The starting design is a nanobody (VHH) modelled against a nitroreductase domain-containing protein.

Target sequence: MTEPQLLAYSPAPAAQPAPPRGESREAVDLPRPMLDNDVPLMAALATRMSSREFAATPLPPATLGTMLWAADGINRPASGGRTAPSAHAFNEIDVYVALPAGVYRYDAPAHRLVLKHAVDARNLTGYQDFVGRAPLDLVYVVRTSAILDMPPRQRDMFSAIAAGAIAQNVSLYCAAAGIGTVVRCWIDHRLLADALRLNEDELPILAQTVGYRTGGTPSHA

Starting binder: QVQLVESGGGLVQPGGSLRLSCAASGFTLSHVYDNWVRQPPGKGLEWVSGISWDGSSTTYADSVEGRFTIIRDNDKKMVYLQMTSLKTEDTAVYYCARYDLASMSDGFDHEGQGTQVTVSS

In silico complex, binder last:
């Protein structure tokens, strides 16, 4: 049974980053995704739940990199195919990461984080107390200019579906890894646009808090 | 040459105070998040506290929140950990470290020998 076919992710086509010089950089390469997780999908589904009490302990970078890859990484390098679906392959959703050290955008082709703003924007990603205490918050941002070819009535719906798929990939990964998470729809677009340094065609539509649990009551019915 | 050098540890009674210092020689990076981590006897590294490059954001492990304060002074290139209300479970070797997003391990790079804090009556 039971050697799962592990995807040995090797991003051979991705350009290698320049060696670090010991100074700050606009971009940080993430560790390769850890793809030899042996938690079955059905076990992750059975344990997935929303959590609203988080320890402030940072995620290890390998865990963060694996989570972001699960969210919307390249899993088919030859074609640029992503782990999350996007209608007509527009890939209109960018994944932003609000960490204490700054706000980053996930660059899926290079599997790296690109620094957007060196501020702690976690408190701006939602209204609940846990939002600023958790080690990170994800913000899903639609690039509206990427979907102008869609009929106007469909743009909001397809963007929401794409963001939801990314968020659920994160939720399943977190369940498999023993990490808490909750998806959040109530966000202040104006505050986030400034904190994330968003362009006029970029709209935050969904957020997700991630962190190890402190033993609080699981949220949900 | 060591970039991060810890000092200020010692033997203290429960309820006491200590201030740990980390000399961050070399350059100041605008995106560096400096941290204190500790290793209790016979255990692995445990994250304690972190501070953003400009000091505007601080974070603490639940076990130390309200008792420890992390402080940075960029003019002196120093990071401090002010510890109060010390408990025996705070006994550990304390290291200052950078959180390195590219690290394959727990993400904390530390190069110093650390400074021993012992809390005992």
């Amino acid at each position: 049974m039971t050697e799962p076919q592990l995807l040995a992710y090797s991003p051979a086509p991705a350009a290698q980053p320049a060696p670090p010089r010991g100074e700050s950089r606009e971009a940080v390469d993430l560790p390769r995704p850890m793809l030899d997780n042996d938690v079955p999908l059905m076990a992750a589904l059975a344990t997935r739940m929303s959590s609203r009490e988080f320890a402030a302990t940072p995620l290890p970078p390998a865990t963060l990199g694996t989570m972001l890859w699960a969210a919307d990484g390249i899993n088919r390098p030859a074609s640029g195919g992503r782990t999350a679906p996007s209608a007509h392959a527009f890939n209109e959703i960018d994944v932003y990461v609000a960490l204490p050290a700054g706000v980053y955008r996930y660059d899926a082709p290079a599997h790296r984080l690109v620094l957007k703003h060196a501020v702690d924007a976690r408190n701006l990603t939602g209204y609940q107390d846990f939002v600023g205490r958790a080690p990170l918050d994800l913000v899903y941002v639609v690039r509206t200019s990427a979907i102008l070819d869609m009929p106007p009535r469909q743009r909001d719906m397809f963007s929401a579906i794409a963001a939801g798929a990314i968020a659920q990939n994160v939720s399943l990964y977190c369940a498999a890894a023993g990490i808490g998470t909750v998806v959040r729809c109530w966000i202040d677009h104006r505050l986030l646009a400034d904190a994330l340094r968003l362009n006029e065609d970029e709209l935050p539509i969904l957020a997700q808090t991630v962190g190890y649990r402190t033993g609080g009551t699981p949220s949900h019915a | 040459q060591v970039q991060l050098v810890e000092s200020g540890g010692g033997l203290v009674q429960p309820g006491g105070s200590l201030r740990l210092s980390c000399a961050a020689s070399g350059f100041t990076l605008s995106h560096v998040y400096d941290n204190w981590v500790r290793q209790p006897p016979g255990k692995g590294l445990e994250w304690v506290s972190g501070i953003s490059w400009d000091g505007s954001s601080t974070t603490y492990a639940d076990s130390v929140e309200g008792r420890f304060t992390i402080i940075r002074d960029n003019d002196k290139k120093m990071v401090y950990l002010q510890m109060t209300s010390l408990k025996t479970e705070d006994t550990a070797v304390y290291y200052c470290a950078r959180y390195d997003l590219a690290s394959m391990s727990d993400g904390f790079d530390h190069e110093g020998q650390g400074t021993q804090v012992t809390v005992s009556s």

Every structure and binding effect described here is a computational prediction, not a measurement. Residues are numbered sequentially along each chain, not by an antibody scheme.

Binder W47 and Y99 lie along the target stretch from A56 to P61, while binder Y33 rests on target P100 and A101, and binder L101 on target V28 and Y104. Among the polar contacts, binder S57 hydrogen-bonds to target D120, and binder D62 forms a salt bridge with target R133.

## Mutant 1

Problem: Identify the impact of F27Q and S105R on predicted binding strength.

Solution: Predicted binding strength increases, and both changes are carried forward. Binder position 27 has no stable target contact as phenylalanine or glutamine, and position 105 only grazes target P60 and P61 either way. The pose shifts, but the contacts do not explain the gain.

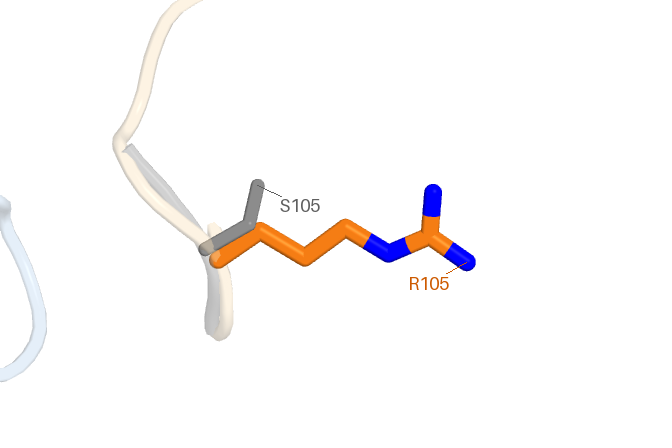
S105R is shown with the old side chain gray and the new one orange; target residues, blue in other close-ups, are too distant to appear. The close-ups each come from a single predicted structure, whose polar contacts are dashed; the text follows the consensus of the predictions, so the two can differ.

## Mutant 2

Problem: Is the Y33R/L101D mutant predicted to bind worse than the running best?

Solution: Yes, far worse. Binder Y33 had rested on target P100 and A101, and binder L101 on target V28, L99 and Y104. Now the binder cannot be placed reliably. Burying charges against these largely nonpolar patches is probably costly, though the two effects cannot be separated.

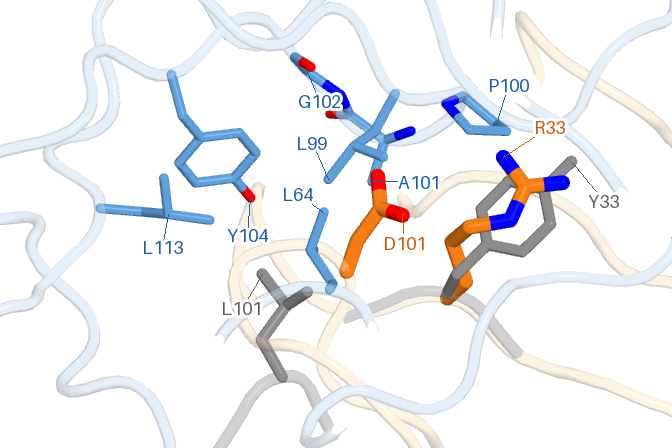
Y33R and L101D are laid onto the earlier pose near target L99, P100, A101 and Y104.

## Mutant 3

Problem: If I introduce S52N, does predicted binding go down?

Solution: No, it goes up, and S52N is kept. Serine only brushed target P100, whereas asparagine hydrogen-bonds to its backbone. The longer side chain plausibly reaches a loop carbonyl that serine could not.

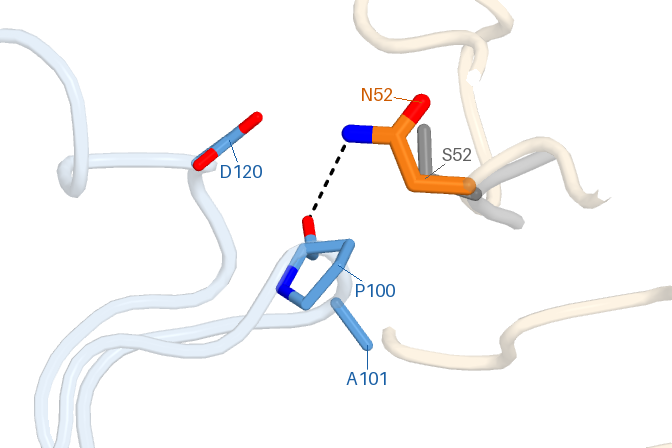
S52N is shown with target P100, A101 and D120.

## Mutant 4

Problem: Identify the impact of T59N on predicted binding strength.

Solution: Predicted binding strength increases greatly, and T59N joins the running best. Threonine scarcely met target R122, but asparagine hydrogen-bonds to it, and binder N52 now also rests on target A101. The amide oxygen is probably better placed to accept a hydrogen bond from this helix arginine.

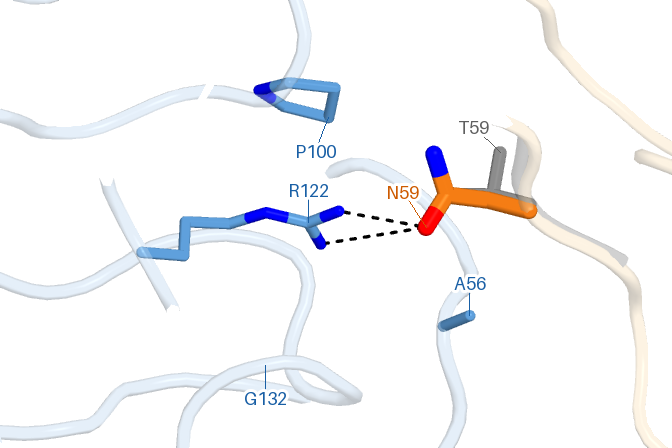
T59N is shown with target A56, P100, R122 and G132.

## Mutant 5

Problem: Is the L101G/S103E mutant expected to bind worse than the running best?

Solution: Yes, much worse, and no dependable pose emerges. Binder L101 had nestled among target V28, L99, Y104 and L113, while binder S103 only skimmed target P31, P61 and A62. Losing leucine's hydrophobic bulk is the likelier cause, but the glutamate may contribute.

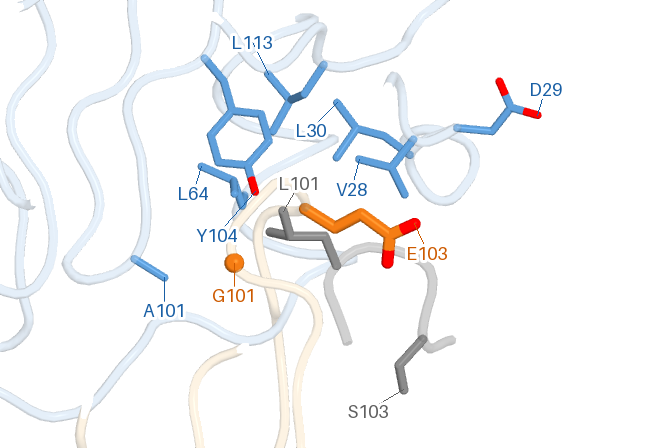
L101G and S103E are laid onto the earlier pose near target V28, L64, Y104 and L113.

## Mutant 6

Problem: If I introduce L29F and N59T, does predicted binding go down?

Solution: Yes, it drops sharply. Binder position 29 has no lasting target contact in either form, while N59T gives up the hydrogen bond to target R122. The pose shifts, binder H31 moves from target L115 to Y104, and binder N52 leaves target A101. Undoing mutant 4 could account for the drop, so the effect of L29F is unknown.

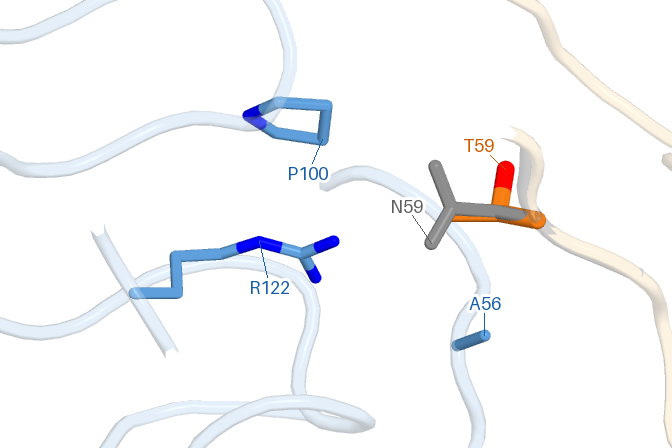
N59T is shown with target A56, P100 and R122, with the old binder laid onto the new pose.

## Mutant 7

Problem: Identify the impact of Y33L on modelled binding strength.

Solution: Modelled binding strength decreases greatly. Tyrosine covered target P100 and A101, but leucine keeps only A101, and binder N52 loses its own contact with that alanine. Being hydrophobic seems insufficient here, as this loop apparently suits a broad, flat ring.

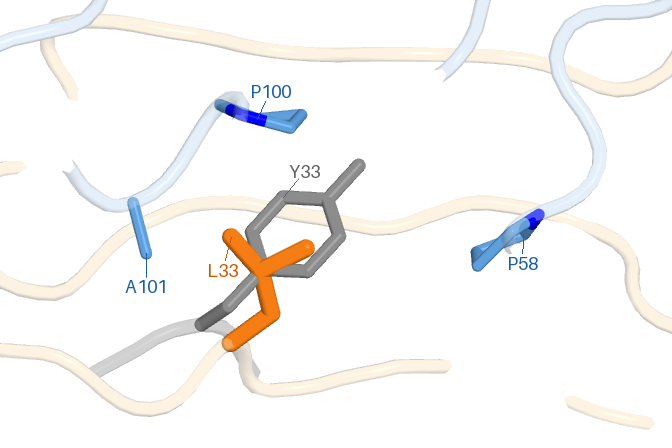
Y33L is shown with target P58, P100 and A101.

## Mutant 8

Problem: Is the Y33E/N59T mutant predicted to bind worse than the running best?

Solution: Yes, far worse, and its placement becomes uncertain. The binder loses both the ring that lay on target P100 and A101 and the amide that bonded to target R122. Glutamate is probably a poor match for that nonpolar loop, though its share of the loss is not isolated.

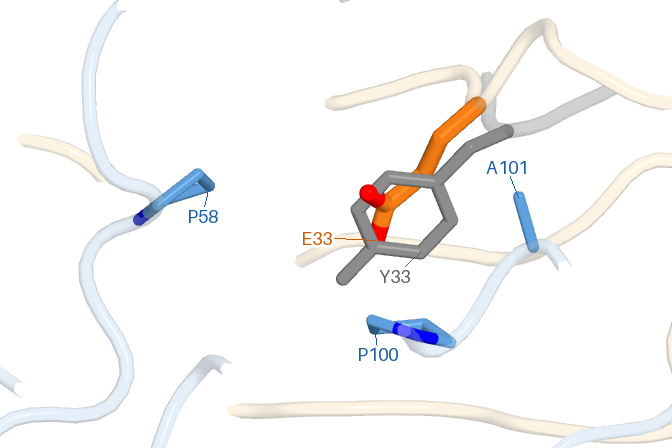
Y33E is shown with target P58, P100 and A101.

## Mutant 9

Problem: If I introduce S30K, does predicted binding go down?

Solution: No, it holds about steady, and the running best keeps S30. Serine grazes target A118, and lysine adds only a glancing touch on target A101. This position seems peripheral enough to accommodate a long, charged side chain.

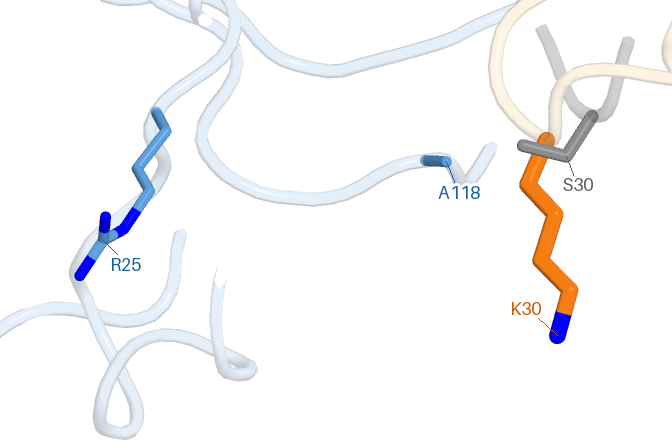
S30K is shown with target R25 and A118.

## Mutant 10

Problem: Identify the impact of R105S on predicted binding strength.

Solution: Predicted binding strength is essentially unaffected, and R105 stays. Both side chains make only faint contact with target P60 and P61. This suggests that the gain in mutant 1 owed more to F27Q, although the binder has changed elsewhere since then.

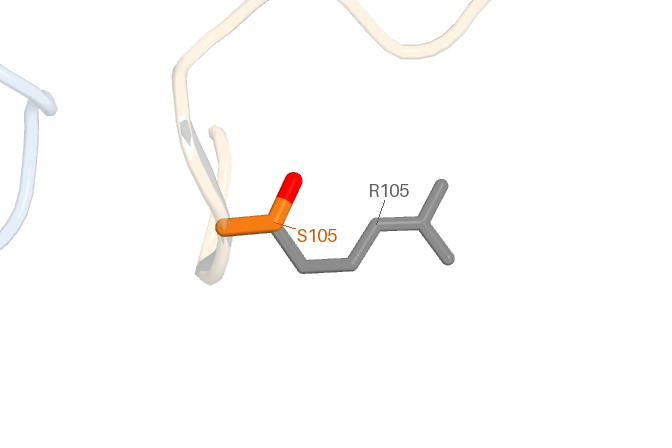
R105S is shown with no target residue near enough to draw.

## Mutant 11

Problem: Is the Y99F mutant expected to bind worse than the running best?

Solution: Yes, far worse. Tyrosine lay against target P58 and P61 and hydrogen-bonded to the backbone of target L59, whereas phenylalanine merely brushes P61. Binder M104 moves from target P31 to P61, and binder N52 and L101 lose target A101 and L99, respectively. Since only a hydroxyl is removed, its hydrogen bond probably anchors the ring and helps seat the wider interface.

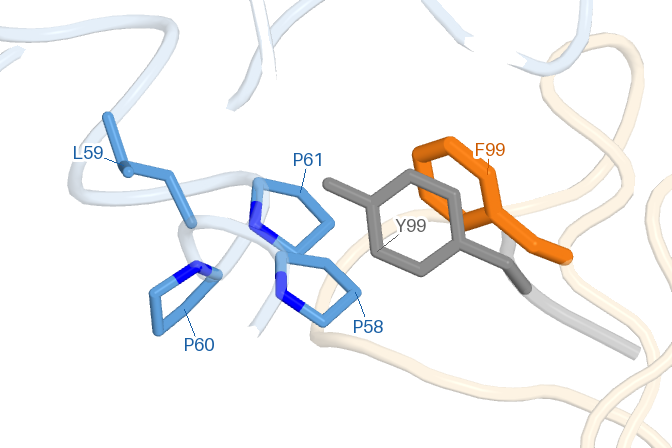
Y99F is shown with target P58, L59, P60 and P61.

## Mutant 12

Problem: If I introduce A102G, does computed binding go down?

Solution: No, it stays about level, and the running best keeps A102. Either residue only skims target V28, D29 and P31, so the methyl group seems dispensable. A hydrogen bond between binder H31 and target E26 disappears at no evident cost.

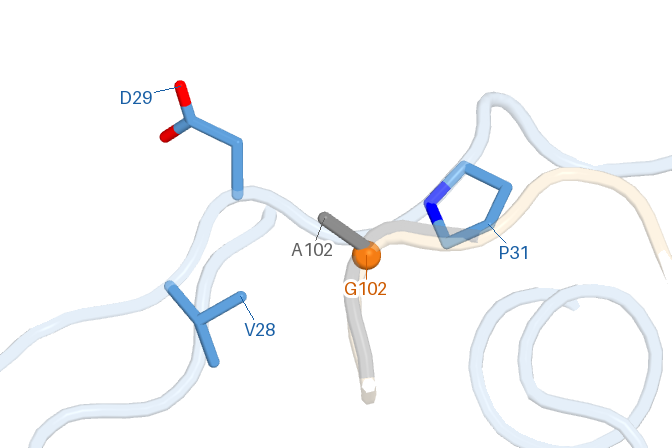
A102G is shown with target V28, D29 and P31.

## Mutant 13

Problem: Identify the impact of N59T and S103K on predicted binding strength.

Solution: Predicted binding strength decreases steeply. The hydrogen bond from binder position 59 to target R122 is lost, as are the contacts of binder N52 with target A101 and binder L101 with target L113. Binder position 103 stays at the fringe of target P31, P61 and A62. Given mutant 4, N59T is the likelier cause, though S103K is not tested alone.

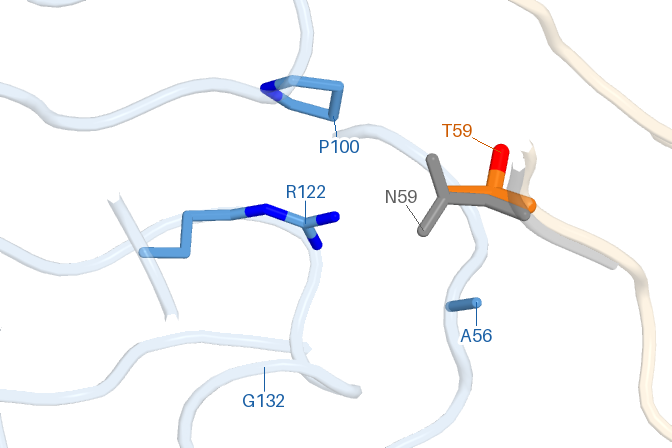
N59T is shown with target A56, P100, R122 and G132.

## Mutant 14

Problem: Is the L101R mutant predicted to bind worse than the running best?

Solution: Yes, far worse, with no trustworthy pose. Leucine fitted the hydrophobic patch formed by target strand residues V28, L99, Y104 and L113. Arginine is probably too long and too polar to take its place.

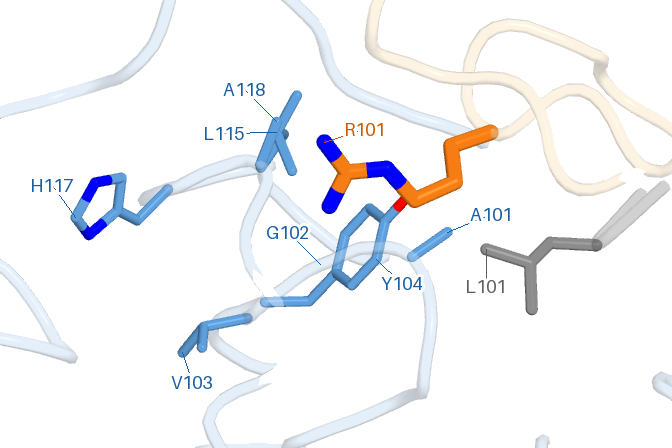
L101R is laid onto the earlier pose near target A101, Y104 and L115.

## What this target wants

The overall best is mutant 4, which carries F27Q, S52N, T59N and S105R and is predicted to bind far better than the start, with a confidently modelled interface.

Its sequence: QVQLVESGGGLVQPGGSLRLSCAASGQTLSHVYDNWVRQPPGKGLEWVSGINWDGSSTNYADSVEGRFTIIRDNDKKMVYLQMTSLKTEDTAVYYCARYDLASMRDGFDHEGQGTQVTVSS

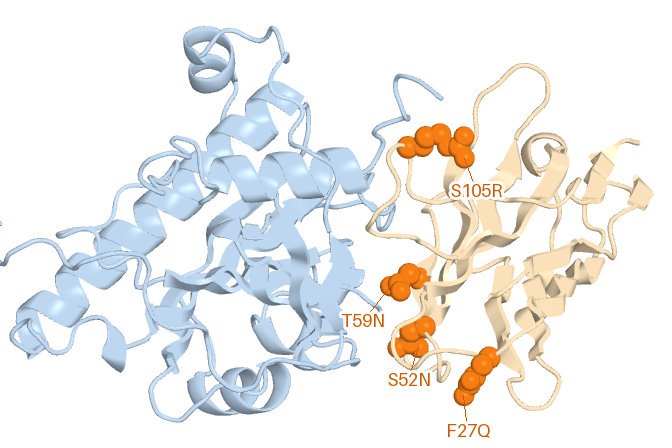
The whole complex shows the target in pale blue and the binder in pale orange, with side chains that differ from the start as orange spheres.

The predictions favor leucine at binder position 101 against target V28, L99, Y104 and L113. They also favor two binder tyrosines: Y33 to cover target P100 and A101, and Y99 to lie on target P58 and P61 while bonding to the backbone of target L59. Asparagine suits binder position 59, facing target R122, and position 52, beside the target's P100–A101 loop. Binder W47, S57 and D62 retain their starting contacts, but their importance is untested.

The changes to avoid, by these predictions, are leucine at binder position 33, threonine at 59, phenylalanine at 99 and arginine at 101. Paired changes also argue against a charge at 33 and against aspartate or glycine at 101. Binder positions 30, 102 and 105 touch the target only lightly and tolerate the substitutions tried.